The target is a type IV pilus assembly PilZ protein from Sulfobacillus, possibly a single domain of it. The site is a patch of strands and adjoining loops, with hydrophobic and charged side chains close together.

Target sequence: MALEMNQPVQLVLQRRVVRSRVIRTMKQEVYIDALRDEEMELTPLIGDKIAVRWAEDDVLYQQIGRVSEVLDPIPIIVVRLEGPPRVVEFRQATRVRVGLPLEYGLLRPDSEMLVTTTMDISSTGLRFPAAVKLWMGLELRLRVRVEQRILEVTGKVVRVAPKARELRGRQSWETAVQFTKIAPGDRKLLEQYVRRQQSRLQIGRS

Starting nanobody: DVQLQASGGGSVQAGGSLRLSCVASQNVSDFPVLGWYRQVPGSQRERVALIFQGKGYYAGSVEGRFTISRDNAKNSIYLQMNNLKPEDSAVYYCRAKDGNVYWGQGTQVTVSS

Structure prediction before any mutation:
């Protein structure tokens, strides 16, 4: 969980939030494009306190720093980071990397269900390797086994890898689905499951 | 430890040219920012030019007259100064930055009118 080159970031400076991108990192400093929103311009001064926020694995991190240099007229803001990254929030829902049994198929009642395993899951969605290349916006029936229960949900494809991965002659496409219909009790069960798994993975228990 | 050795300063009449050189003790490609600063006695150092991501950037007072460049094979950065004016008279310092800041010892430029 560290800032990397090309990482999209939000800068909190002078009571404003501005979207930008990390151009480069070096030691304890990050070089950030001082993008100009036509409606907003930053005028950072050396010594200004600045928060740098970024998302990684559906977690929002923040690192506090101070402007150490402004490279005009590029422009670039150089931020000297002070202290470690801290979690600001889990995005809409926490995701955990777990392989759960999953079946997926079209909404039609007689459609064949294909079998796979999840790559990760949250209370709002999951990712899985699909045996066929699905398309954006496609709605799917999903049956996912969470412990001793099978949750039946409907989801919409929101991301598909552009290239297949090949393993032992079989192709798959990493596919992300956002749930569109899920019973409130099932969502709560999934939230609790994800929190338990997150605690186990963070402290290394299995 | 990074060491920077600046040279090439001297006296010149207004309208003349000088070329400053700065040799680094390690690869200049290791530094995200390389630059030239100048200082007149009693004033703070001011940035004259810098290189970031292979492109040169300049203070407004020298744009069009000065050109910063580097030669990775010689571990050197240069400042070509053309059409010099008396107000360009200063001690010129090369600078390298990699999270720390390293300065050269400076070289005097004097432009007489």
């Amino acid at each position: 969980m560290a800032l990397e080159m090309n990482q999209p970031v939000q800068l909190v400076l002078q009571r404003r939030v501005v979207r930008s991108r990390v151009i480069r990192t070096m030691k304890q400093e990050v070089y950030i494009d001082a993008l100009r929103d036509e409606e907003m311009e930053l005028t950072p001064l050396i010594g200004d306190k600045i928060a740098v926020r970024w998302a990684e694995d559906d977690v929002l991190y923040q690192q506090i720093g101070r402007v150490s240099e402004v490279l005009d007229p590029i422009p670039i803001i150089v931020v000297r980071l002070e202290g470690p990254p801290r979690v600001v929030e889990f995005r809409q829902a926490t995701r955990v990397r777990v392989g759960l049994p999953l079946e997926y198929g079209l909404l039609r009642p007689d459609s064949e269900m294909l079998v796979t395993t999840t790559m990760d899951i949250s209370s709002t969605g999951l990712r899985f390797p699909a045996a066929v290349k699905l398309w954006m916006g496609l709605e799917l029936r999903l049956r996912v086994r969470v412990e001793q229960r099978i949750l039946e949900v409907t989801g919409k494809v929101v991301r598909v890898a552009p290239k297949a991965r090949e393993l032992r002659g079989r192709q798959s496409w990493e596919t992300a689905v956002q749930f569109t219909k899920i019973a409130p009790g099932d969502r709560k069960l999934l939230e609790q499951y994800v929190r338990r798994q997150q605690s186990r993975l963070q402290i290394g228990r299995s | 430890d990074v060491q920077l050795q600046a040279s090439g300063g001297g006296s010149v009449q207004a309208g003349g040219s000088l070329r400053l050189s700065c040799v680094a003790s390690q690869n200049v490609s290791d530094f995200p920012v390389l630059g030239w600063y100048r200082q007149v006695p009693g004033s703070q150092r001011e940035r004259v030019a810098l290189i970031f991501q292979g492109k040169g950037y300049y203070a407004g007072s020298v744009e069009g007259r000065f050109t910063i460049s580097r030669d990775n094979a010689k571990n050197s950065i240069y400042l070509q100064m053309n059409n010099l004016k008396p107000e360009d008279s200063a001690v010129y310092y090369c600078r390298a930055k990699d999270g720390n800041v390293y300065w050269g010892q400076g070289t005097q430029v004097t432009v007489s009118s």

All structures here are predicted, and each outcome reflects a computed assessment of the interface, not a measurement. Numbering runs sequentially along each chain rather than by an antibody scheme. Each mutant is made from the incumbent, the best design so far, and compared with it.

The first mutant combines D30E, P32L and R95A. In CDR1, D30 only grazes target R24 and M26, while P32 rests on both and on target Y31; in CDR3, R95 forms a salt bridge with target E69. The calculation strongly disfavors the combination and finds no reliable pose. Losing the charge pair or crowding position 32 could be responsible, but the mutations cannot be separated.

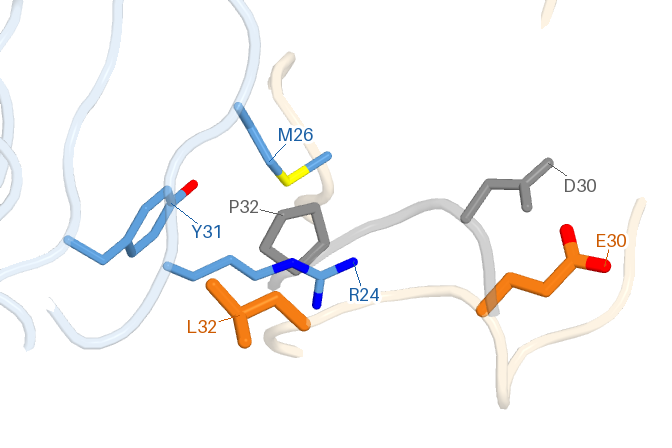
P32L and D30E beside target R24, M26 and Y31, with old side chains gray, new ones orange and target residues blue. In every panel, a dashed line is a polar contact in that particular model; a bond that most other predictions lack is treated as absent in the text.

K97F replaces a CDR3 lysine that pairs with target E29 and E69, close to the like charge of target R80. The mutant is predicted to bind far more weakly, with no dependable placement. Phenylalanine cannot compensate either carboxylate, which probably outweighs any relief from repulsion.

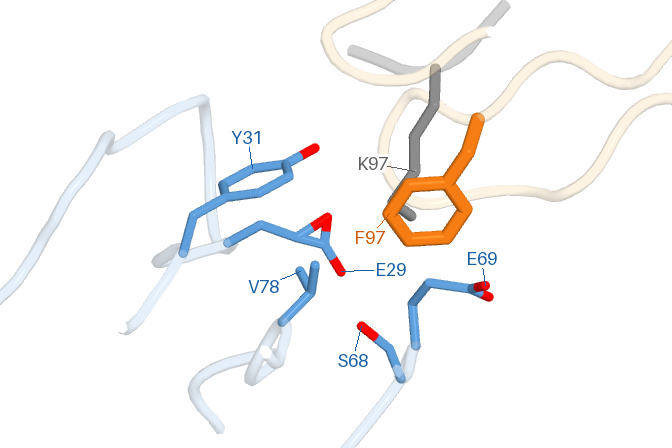
K97F among target E29, Y31, S68, E69 and V78.

Y58E changes a CDR2 tyrosine that just brushes target P73. It is predicted to be beneficial, and this mutant becomes the incumbent. The glutamate is equally peripheral, although binder V33 now reaches target L71. A small shift in seating is possible, but the contacts at position 58 do not explain the gain.

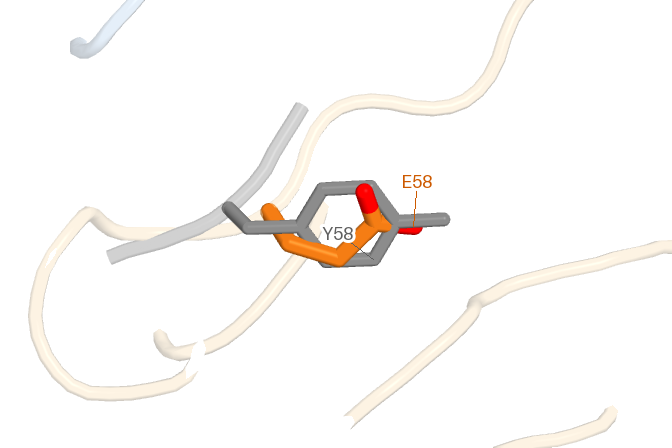
Y58E, with no target residue near enough to draw.

F52Y adds a hydroxyl to the CDR2 ring lying among target I23, Y31, L71, I74 and I76. The modelled interaction gets much weaker. Tyrosine keeps the other partners but loses I23, suggesting that this hydrophobic patch has little room or polar support for the hydroxyl.

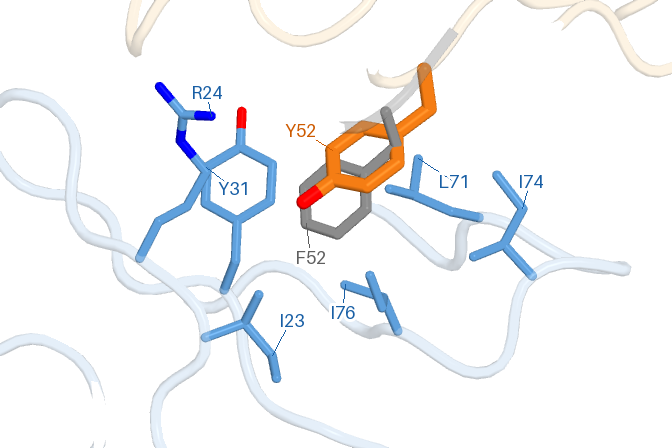
F52Y surrounded by target I23, R24, Y31, L71, I74 and I76.

Next come F52D, D98Q and G99D together. F52 occupies that patch, while in CDR3, D98 lies against target M26 and pairs with target K27, and the G99 backbone hydrogen-bonds to target R80. Predicted binding is far worse, and no convincing pose emerges. Putting a carboxylate among hydrophobic side chains is a likely cost, though the CDR3 mutations may contribute.

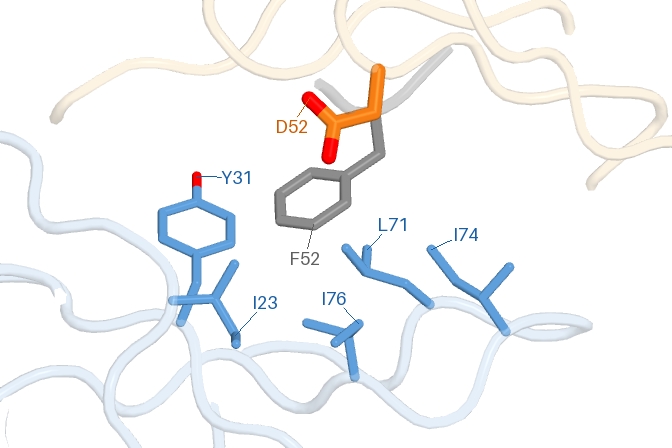
F52D laid onto the earlier pose, with target I23, Y31, L71, I74 and I76.

P32V, Q53E and G99S alter all three CDRs. P32 contacts target R24, M26 and Y31, Q53 leans on target I23, and G99 has its backbone bond to target R80. This mutant is predicted to bind more tightly, so all three mutations join Y58E in the incumbent. V32 keeps the proline's partners, E53 forms a salt bridge with target R24, and S99 settles against target K27. Elsewhere, binder F52 leaves target L71, binder K97 loses its bridge to target E69, and binder D98 no longer lies against K27. The new charge pair is a plausible source of the gain, but it is not tested alone.

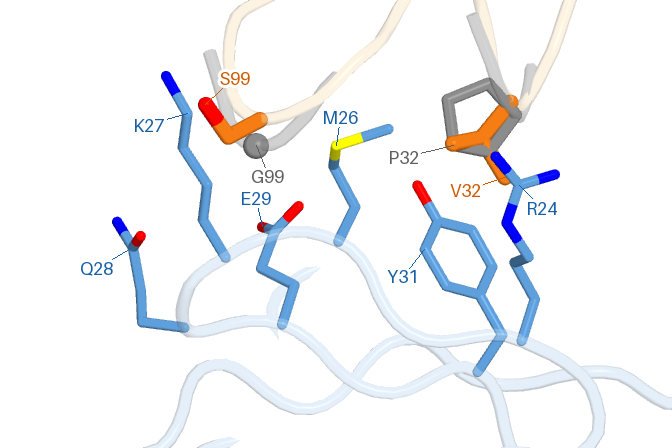
P32V and G99S near target R24, M26, K27, Q28, E29 and Y31.

F52L, R95G and K97F change the ring on the hydrophobic patch and the basic residues paired with target E69 and E29, respectively. The set is predicted to be highly deleterious, leaving the nanobody without a well-defined position. Neither salt bridge can survive these substitutions, and leucine probably covers the patch less fully.

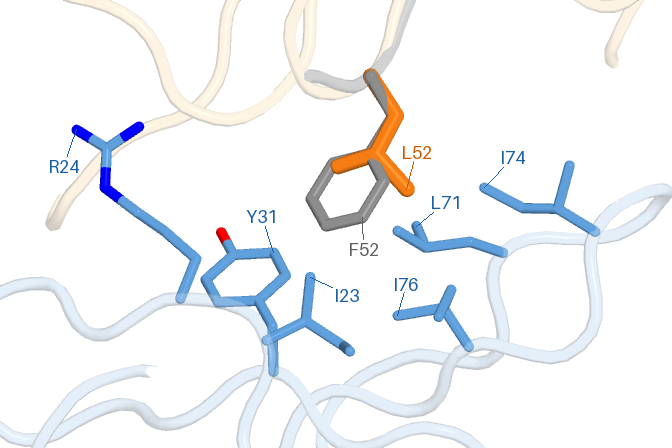
F52L superimposed on the earlier pose, with target I23, R24, Y31, L71, I74 and I76.

L50Y enlarges a CDR2 side chain that sits on target L71. The calculation disfavors it. Tyrosine touches both L71 and D72 of the target, but binder framework residue R47 loses its hydrogen bond to the D72 backbone, and binder F52 loses target I74. The extra bulk seems to unsettle its neighbors.

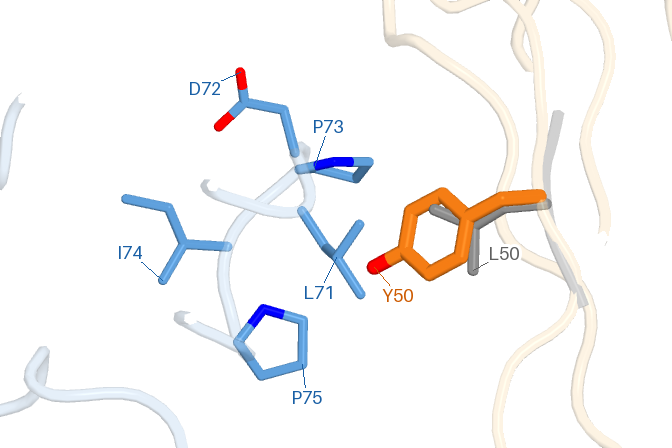
L50Y against the target loop from L71 to P75.

D98E lengthens an acidic side chain that now contacts only target M26. The predicted effect is neutral, and the incumbent keeps D98. Glutamate retains M26 and adds a salt bridge to target K27, whose value may be offset by desolvating and ordering two flexible side chains.

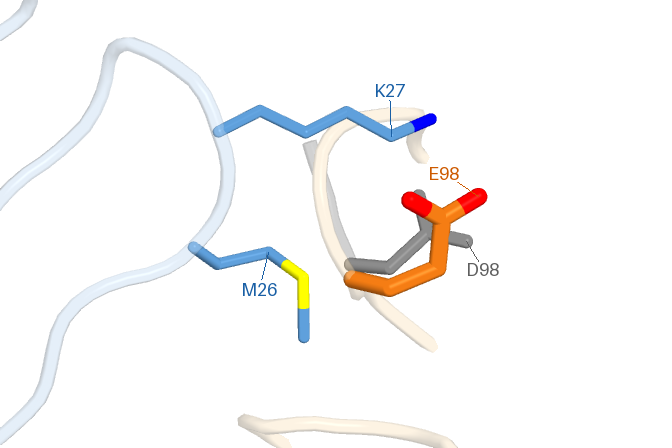
D98E next to target M26 and K27.

E53L, K97R and S99N replace the partners of target R24, E29 and K27, respectively. The modelled interaction weakens. L53 merely skims target I23 and R24. R97 bridges target E29 and E69 and hydrogen-bonds to S68, but sits near the positive target R80; N99 keeps target K27 and adds hydrogen bonds to Q28 and R80. These additions apparently fail to repay the lost bridge to R24, or carry costs of their own.

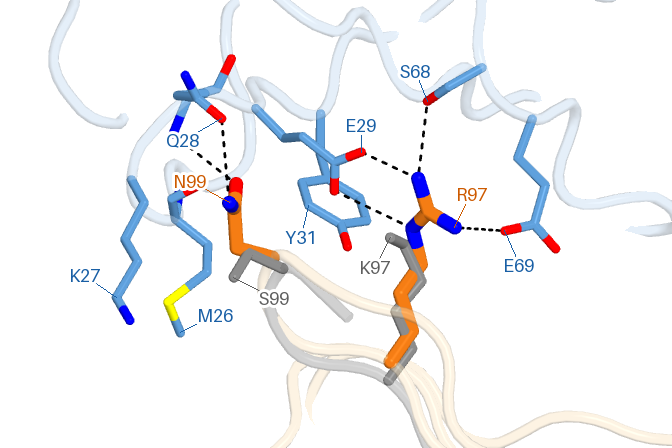
S99N and K97R with target residues including K27, Q28, E29, S68 and E69.

Another mutant carries Y57L, R95G and S99T. The CDR2 ring of Y57 lies on target P73 and I74, R95 pairs with target E69, and S99 touches target K27. It is predicted to bind much worse and cannot be placed with confidence. Every mutant lacking R95 fares this way, which points to its salt bridge, although other mutations always accompany its loss.

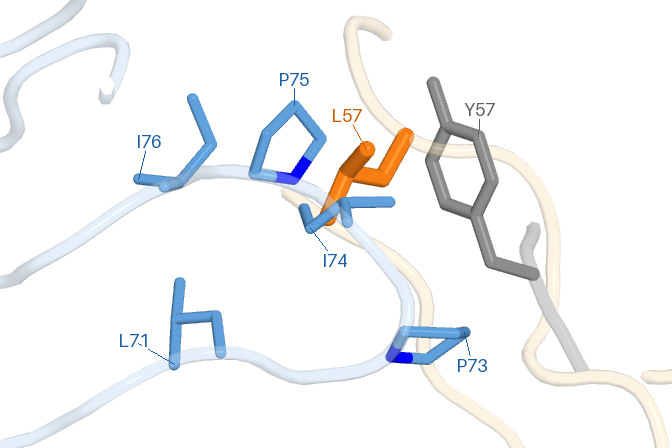
Y57L laid onto the earlier pose, beside target L71, P73, I74, P75 and I76.

E58I puts a hydrophobic residue where glutamate has only a glancing contact with target P73. Predicted binding is essentially unchanged, so E58 stays. Isoleucine makes the same marginal contact, suggesting that the earlier gain came more from removing tyrosine than from adding charge.

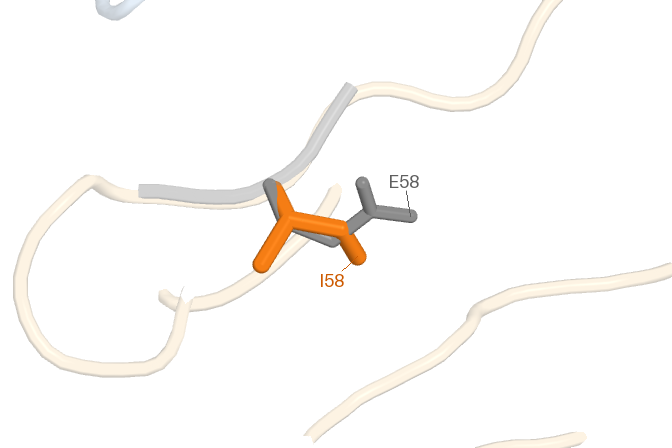
E58I, with no target residue within drawing distance.

N100D introduces a charge at a CDR3 position with no consistent target partner. The calculation is indifferent, and the mutation is not retained. Aspartate finds no steady partner either, presumably because this position lies outside the interface.

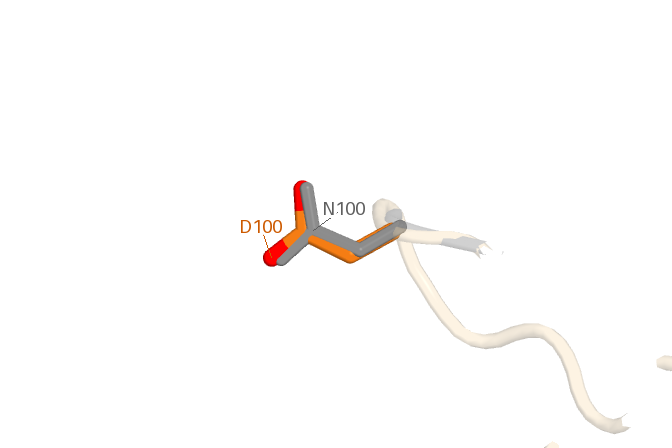
N100D, with no target residue close enough to show.

Y57E exchanges the ring on target P73 and I74 for an acid. This is predicted to be deleterious. Glutamate still touches both, and binder F52 and K97 gain contact with target L71 and E69, respectively, but binder R47 loses its salt bridge to E69. A broad ring probably suits this nonpolar loop surface better than a carboxylate does.

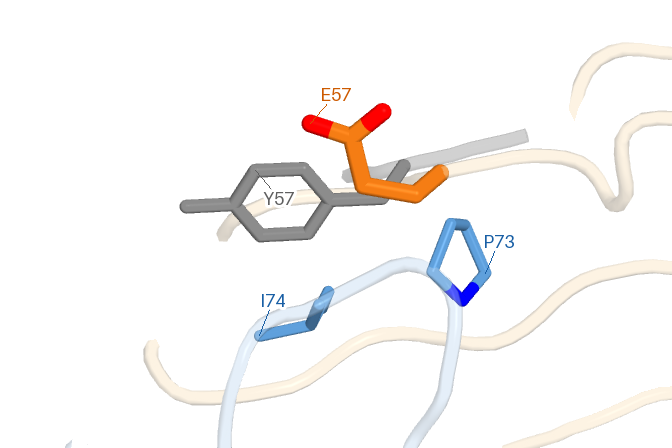
Y57E alongside target P73 and I74.

F52Y, K97V and S99E alter the residues facing the hydrophobic patch, target E29 and target K27. The modelled interaction becomes far weaker, with no settled pose. That agrees with the single mutants at positions 52 and 97, and leaves the effect of S99E unknown.

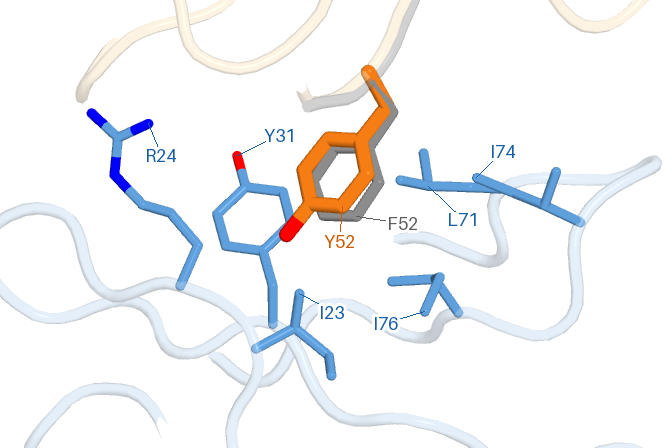
F52Y superimposed on the earlier pose, among target I23, R24, Y31, L71, I74 and I76.

V32D, F52L and Y57K change the valine on target R24, M26 and Y31, the phenylalanine on the patch, and the tyrosine on target P73 and I74. The combination is heavily disfavored by the calculation, which gives no trustworthy arrangement. Two new charges at packing positions, together with the lost phenyl ring, likely disrupt much of the nonpolar contact.

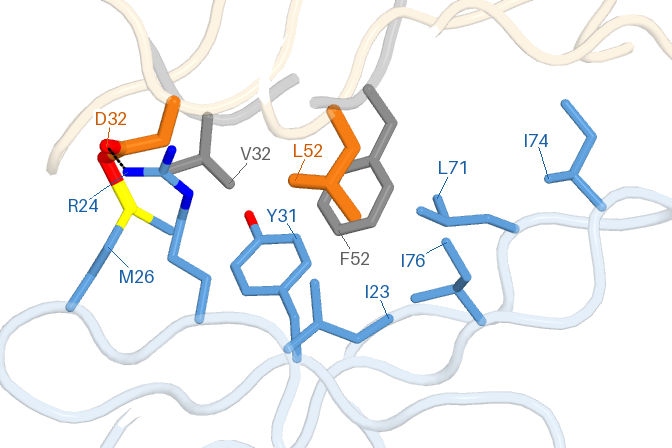
F52L and V32D with target I23, R24, M26, Y31, L71, I74 and I76.

L50T puts a smaller, polar residue in place of the leucine on target L71. The mutant is predicted to bind more weakly. Threonine touches target I74 instead, while binder F52 picks up L71. Taken with L50Y, this suggests that leucine offers a suitable size and hydrophobicity.

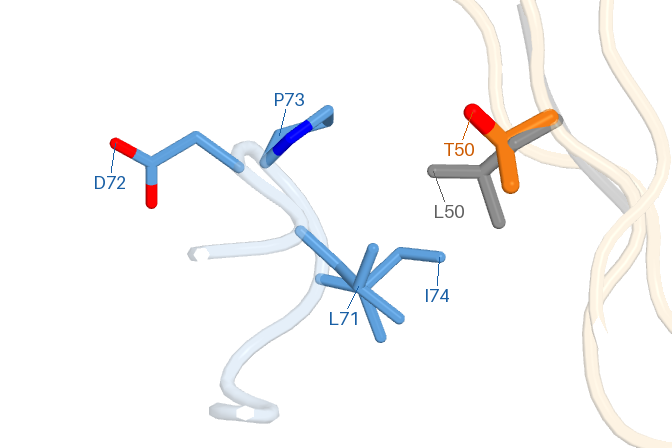
L50T near target L71, D72, P73 and I74.

The best design overall carries P32V, Q53E, Y58E and G99S. It is predicted to bind far better than the starting nanobody, with moderate confidence in the modelled interface.

Final sequence: DVQLQASGGGSVQAGGSLRLSCVASQNVSDFVVLGWYRQVPGSQRERVALIFEGKGYEAGSVEGRFTISRDNAKNSIYLQMNNLKPEDSAVYYCRAKDSNVYWGQGTQVTVSS

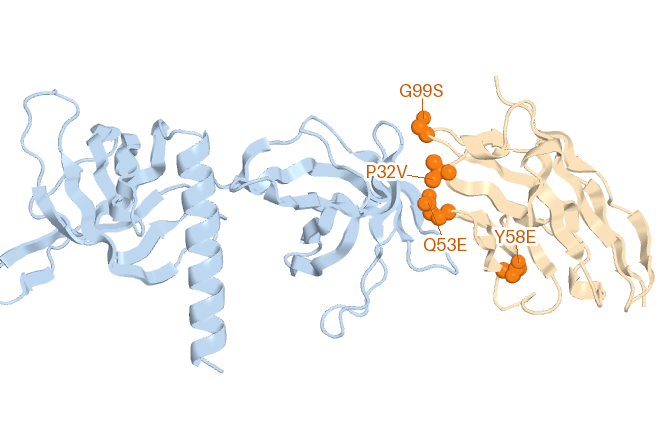
The final complex, with the target pale blue, the binder pale orange and side chains that differ from the start as orange spheres.

The predictions favor a hydrophobic center with complementary charges around it. At the center, binder F52 covers target I23, Y31, I74 and I76, and even an added hydroxyl is strongly disfavored. It is flanked by a medium aliphatic residue, L50, on target L71, an aromatic Y57 on target P73 and I74, and compact valines at 32 and 33 on target Y31.

Around this, the favored design presents basic K97 to target E29, R47 and R95 to target E69, and acidic E53 to target R24. Only K97 has support from a single mutation; R95 and E53 are implicated through combinations, and R47 through its contacts. Position 98 accepts either acid, 100 accepts asparagine or aspartate, and 58 does better with glutamate or isoleucine than with tyrosine. The calculations argue against adding polarity or charge at the packing positions, enlarging position 50, or removing the basic residues of CDR3, and they do not reward every extra hydrogen bond or salt bridge.